# A helical minibinder against a bacterial hemoglobin

The target, a hemoglobin from Gammaproteobacteria: MGKYESPYLALGSDGIKALVDHFYDLMDNAPKYKALREMHAVDLSSVRGKLTDYLIGWMGGPQIYLEKYGSVCMTGPHESFRIGTKERDLWVACMYESMESMDVDDEVQLMLRKPLARLADAVRNTH

The starting binder, 65 residues long: NPNSPAARARRRAARAEIARLHRELQRKFKQLQKANGDGDAVLAQRLYDEIKAAIFRLFLLFAEL

The site ran from target Leu66 and the loop around Val72, past Gln63 and Trp58, to a helix bearing Pro115, Arg118 and Leu119. Target Ser6, Pro7, Met59 and Gly60 lined one edge. The binder's first helix lay by the Val72 loop, while its second crossed the rest of the site, presenting Ile55, Phe56, Phe59 and Phe62.

Every structure and binding effect described here was predicted by computation, not measured. Each design was built on, and compared with, the best so far, called the working design.

## The second helix across the site

Under the Ala63 to Ile substitution, interaction with the target was predicted to be strongly disfavoured. Binder Ala63, near the end of the second helix, had rested against target Pro115. The variant could not be placed reliably, so its contacts were unknown, but a branched side chain may have been too bulky for a spot that suited a methyl group.

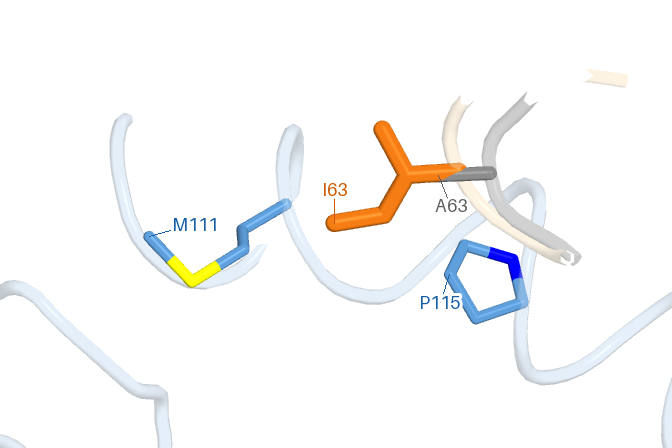
Binder Ala63 to Ile beside target Met111 and Pro115, with the old side chain gray, the new one orange and target residues blue. In every panel, a dashed line is a polar contact in that particular model; the text goes by what most predictions agree on, which may be fewer bonds.

What Phe56 to Thr produced was much weaker predicted binding. The binder's ring had covered target Ser6, Met59 and Gly60, and with threonine no dependable complex emerged. A short, polar side chain probably could not span that edge of the site.

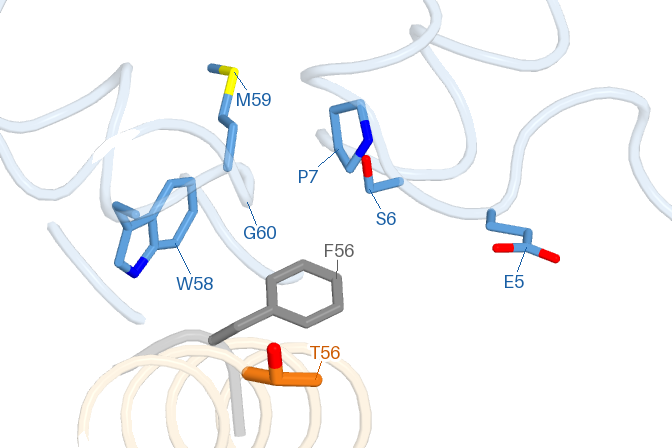
Binder Phe56 to Thr near target Ser6, Met59 and Gly60.

With Phe62 to Tyr, modelled binding came out weaker than for the working design. The binder's tyrosine kept the contacts with target Pro115 and Arg118 but lost those with Trp58 and Leu119. The added hydroxyl, which is costly to bury without a partner, may have turned the ring away from these hydrophobic residues.

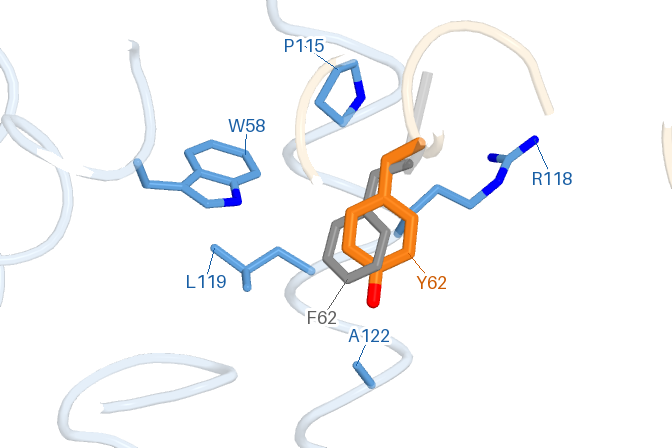
Binder Phe62 to Tyr among target Trp58, Pro115, Arg118 and Leu119.

The design carrying Phe56 to Gln was predicted to bind far more weakly than the working design, and its position on the target was uncertain. Glutamine reaches further than threonine, but its polar amide was apparently no replacement for an aromatic face against target Met59 and Gly60.

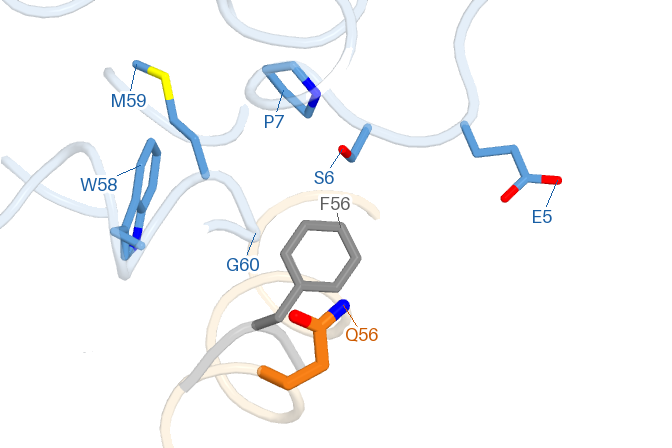
Binder Phe56 to Gln near target Ser6, Met59 and Gly60.

When binder Ile55 was changed to Pro, computed binding stayed about level. The residue kept its contact with target Gln63 and exchanged Trp58 for Val72. Binder Ile51 gained target Val72 and binder Lys52 gained target Leu66, while binder His22 left target Met74 and binder Tyr48 lost its packing and hydrogen bond with target Gln63. Proline usually strains a helix, yet here gains and losses may have balanced. Ile55 was retained.

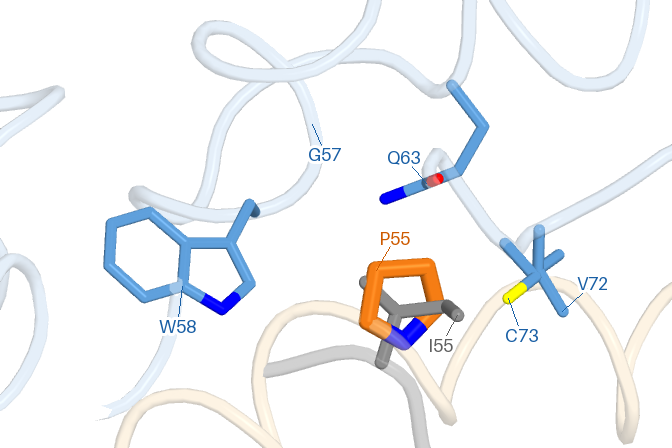
Binder Ile55 to Pro beside target Trp58, Gln63 and Val72.

Under the paired substitutions Phe56 to Leu and Phe62 to Leu, the modelled interaction was heavily disfavoured, with no trustworthy arrangement of the two proteins. Both positions stayed hydrophobic but gave up their rings, one by target Met59 and the other by target Trp58. The pairing did not show how much each cost.

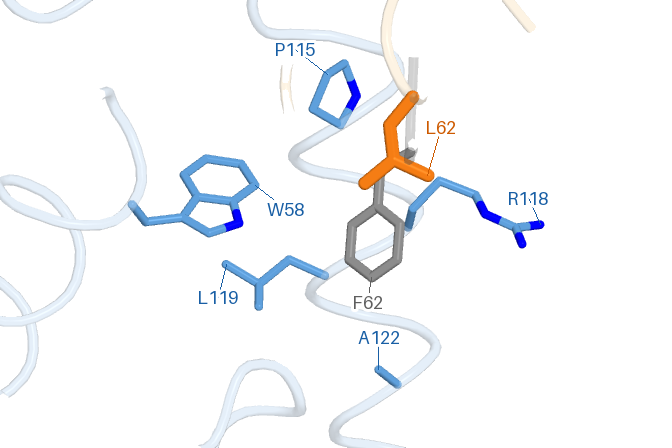
Binder Phe62 to Leu among target Trp58, Pro115, Arg118 and Leu119.

Together, Lys52 to Gln and Phe56 to Met produced far weaker predicted binding. Binder Lys52 had lain against target Gln63, so this design removed a charge there as well as the ring one helical turn away. No reliable structure was available to separate the effects.

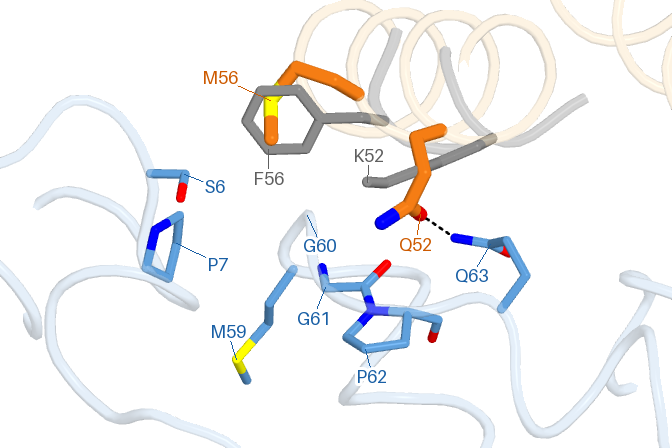
Binder Lys52 to Gln and Phe56 to Met near target Ser6, Met59, Gly60 and Gln63.

With His22 to Phe and Phe56 to Asp, computed binding came out far below that of the working design, and the binder's placement was unresolved. Its His22, on the first helix, had touched target Met74. Burying a carboxylate at binder position 56 would probably have been costly, although either substitution could have contributed.

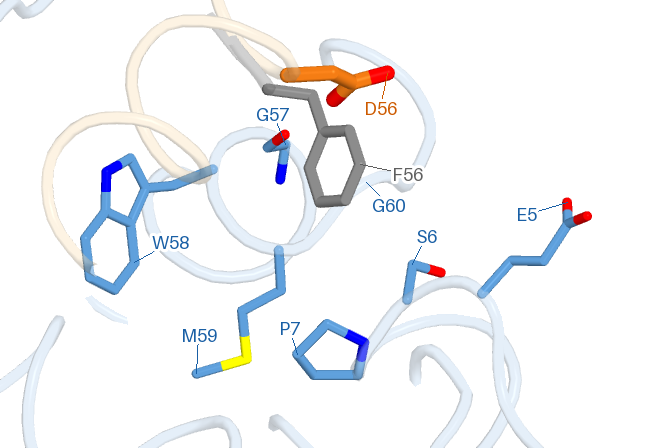
Binder Phe56 to Asp, laid onto the earlier design's pose, near target Ser6, Met59 and Gly60.

Phe56 to Met was then evaluated alone, and this binder was predicted to bind much more weakly, again without a credible complex. The substitution was therefore damaging even with binder Lys52 intact. Methionine is hydrophobic but flexible, which suggested that this edge of the target preferred a broad, rigid surface.

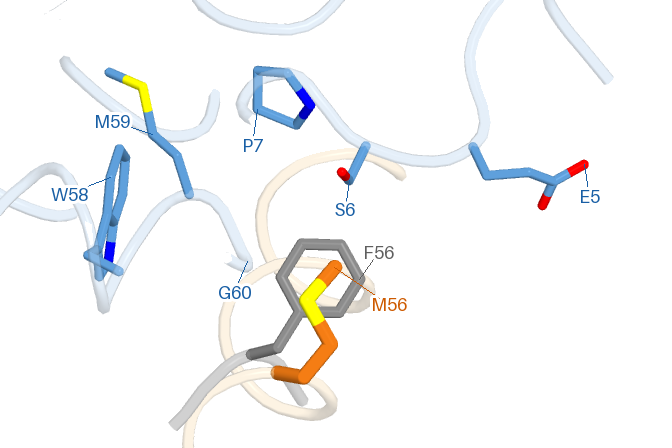
Binder Phe56 to Met near target Ser6, Pro7, Met59 and Gly60.

## Between target Trp58 and the Val72 loop

When Leu25 to Ile and Ile55 to Met were made together, predicted binding went up. On the binder's first helix, Leu25 had only grazed target Met74, whereas isoleucine packed against target Val72. Binder Met55 kept target Trp58 and Gln63 and also reached Tyr54 and Val72.

Nearby, binder His22 moved from target Met74 to Val72, binder Gln26 formed hydrogen bonds to the target backbone at Gly70 and Val72, and binder Phe29 lost target Ser71 and Val72. Packing around target Val72 from both helices plausibly helped, though neither substitution could be credited alone. Both entered the working design.

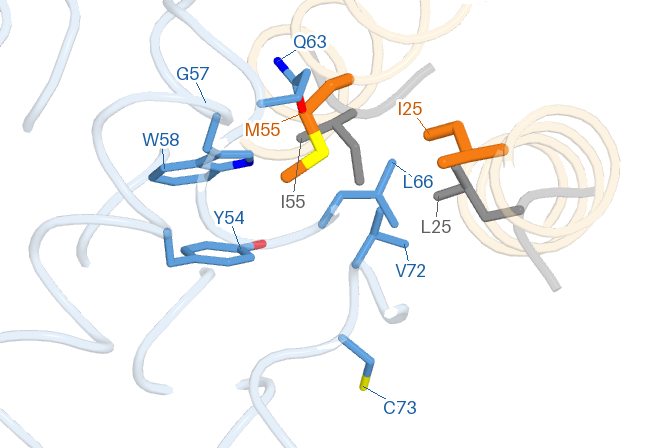
Binder Leu25 to Ile and Ile55 to Met among target Tyr54, Trp58, Gln63 and Val72.

## The target's Pro7 edge and Pro115 helix

Under Phe56 to Leu, interaction was predicted to be disfavoured relative to the new working design. The binder's ring had spanned target Ser6, Pro7, Met59 and Gly60, but leucine reached only Ser6. Among other shifts, binder Phe59 gained target Met111 and binder Gln26 lost its hydrogen bond to target Val72. The shrunken footprint again pointed to a need for the ring.

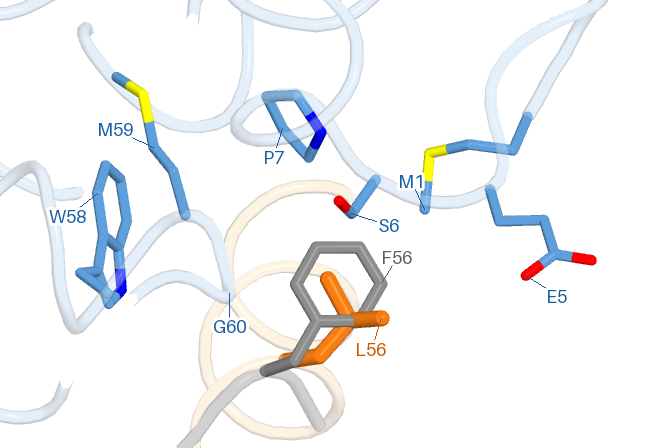
Binder Phe56 to Leu near target Ser6, Pro7, Met59 and Gly60.

What Ala63 to Leu produced was much weaker modelled binding. Leucine still touched target Pro115, and the binder backbone at positions 62 and 63 even gained hydrogen bonds to target Arg118, although binder Gln26 lost its bond to target Val72. These contacts did not explain so large a drop. As with isoleucine, bulk may have been the difficulty.

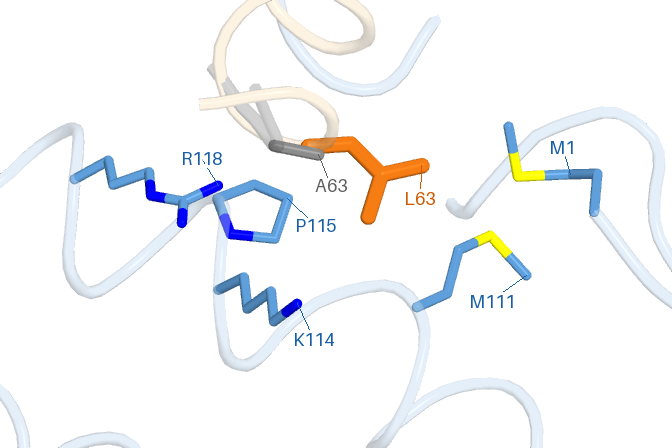
Binder Ala63 to Leu beside target Met111, Lys114, Pro115 and Arg118.

With Phe62 to Ile, predicted binding came out far weaker than for the working design. Isoleucine held on to target Pro115, Arg118 and Leu119 but missed Trp58. Binder Leu65 also stopped packing against target Arg118, and binder Gln26 lost its bond to target Val72. Tyrosine had likewise lost target Trp58, suggesting that this aromatic contact was part of phenylalanine's value.

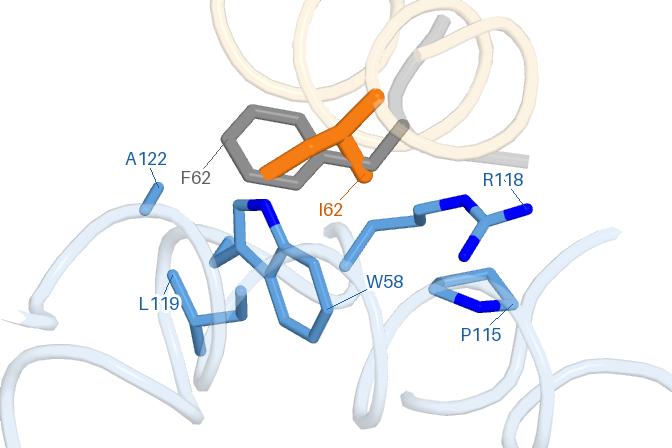
Binder Phe62 to Ile among target Trp58, Pro115, Arg118 and Leu119.

## Around target Leu66

The design carrying Phe29 to Trp was predicted to bind more strongly than the working design. Old and new rings alike, on the binder's first helix, lay against target Leu66, Glu67 and Gly70, so no new partner accounted for the gain. The larger indole may have covered the same patch more fully. Trp29 was carried forward.

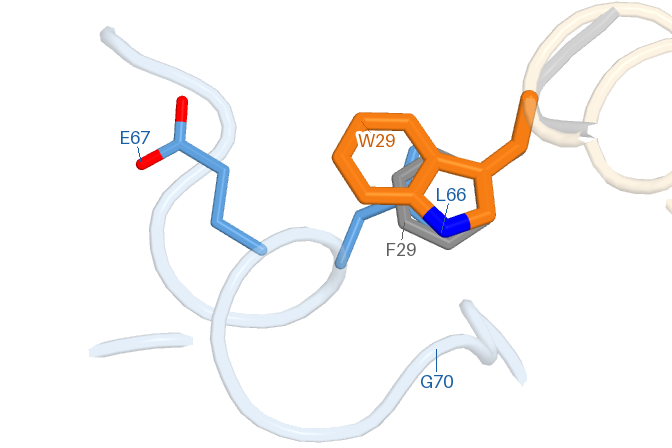
Binder Phe29 to Trp against target Leu66, Glu67 and Gly70.

When Ile51 on the binder's second helix was changed to Leu, computed binding went down. Isoleucine had touched target Gln63 and Leu66, while leucine kept only Leu66. As the two are isomers, the position of the branch probably decided the fit, and Ile51 stayed.

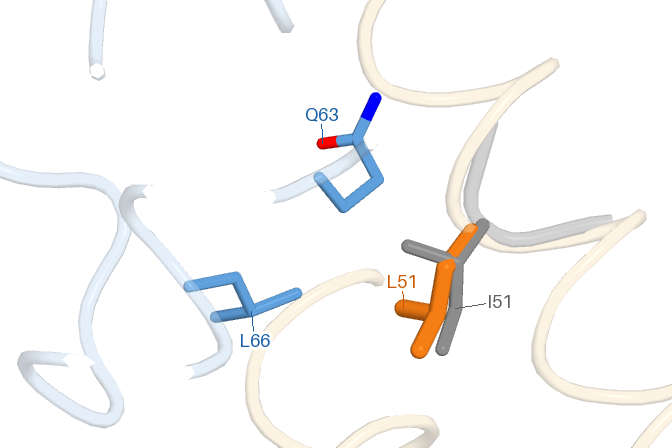
Binder Ile51 to Leu beside target Gln63 and Leu66.

## Around target Trp58

Under Leu58 to Ile, the modelled interaction was favoured. Both side chains, on the binder's second helix, merely brushed target Trp58, so local contacts offered no explanation. The backbone of binder Ala63 gained a hydrogen bond to target Lys114, perhaps through a small shift of the helix. Ile58 joined the working design.

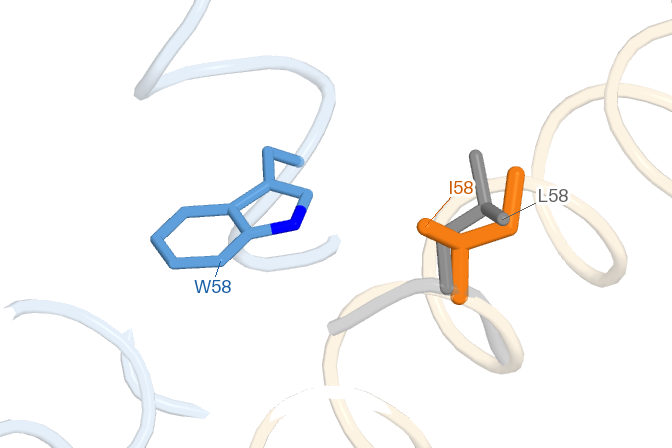
Binder Leu58 to Ile beside target Trp58.

What Met55 to Phe and Ile58 to Ser produced together was tighter predicted binding. Binder Phe55 kept target Tyr54, Trp58 and Val72 and exchanged Gln63 for Gly57. Binder Ser58 formed a hydrogen bond to target Trp58, which isoleucine had hardly reached. Binder Lys52 gained target Gln63 and binder Phe59 gained target Met59, while the bond to target Lys114 disappeared. An aromatic neighbour and a small polar partner may both have suited the target's indole, but their contributions were not separated. Both substitutions were kept.

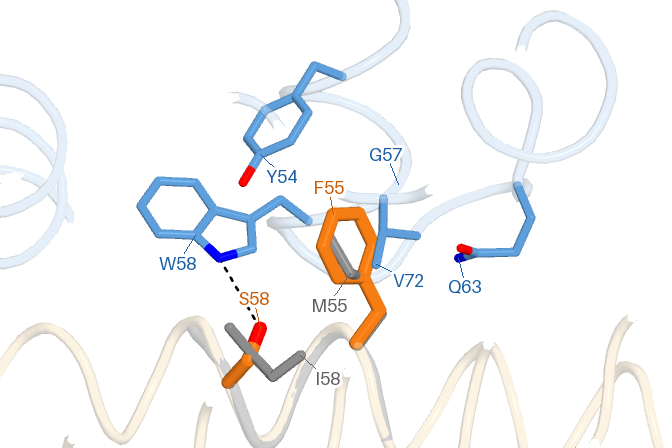
Binder Met55 to Phe and Ile58 to Ser among target Tyr54, Gly57, Trp58 and Val72.

## The interface as a whole

This last design was the best overall and was predicted to bind far better than the start, from which it differed by Leu25 to Ile, Phe29 to Trp, Ile55 to Phe and Leu58 to Ser.

Its sequence: NPNSPAARARRRAARAEIARLHREIQRKWKQLQKANGDGDAVLAQRLYDEIKAAFFRSFLLFAEL

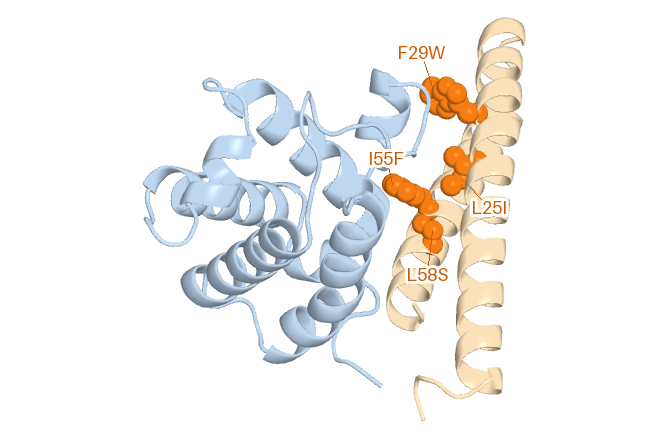
The whole final complex, with the target pale blue, the binder pale orange and the side chains that differ from the start as orange spheres.

The predictions favoured a binder with an aromatic face on its second helix: Phe56 over target Pro7, Met59 and Gly60, and Phe55, Phe59 and Phe62 around target Trp58. Binder Phe55 was assessed only alongside the hydrogen-bonding Ser58, and Phe59 was never varied. Toward target Leu66 and Val72, they favoured a large ring at binder position 29 and isoleucine at 51. Binder Ile25, introduced only in a pair, packed there too, while binder Gln26 and Tyr48 made hydrogen bonds to the target backbone.

The changes to avoid, by the same predictions, were bulky replacements for binder Ala63, polar or aliphatic replacements for Phe56, and either adding a hydroxyl to Phe62 or removing its ring. At these positions, hydrophobicity appeared to be insufficient without a matching shape.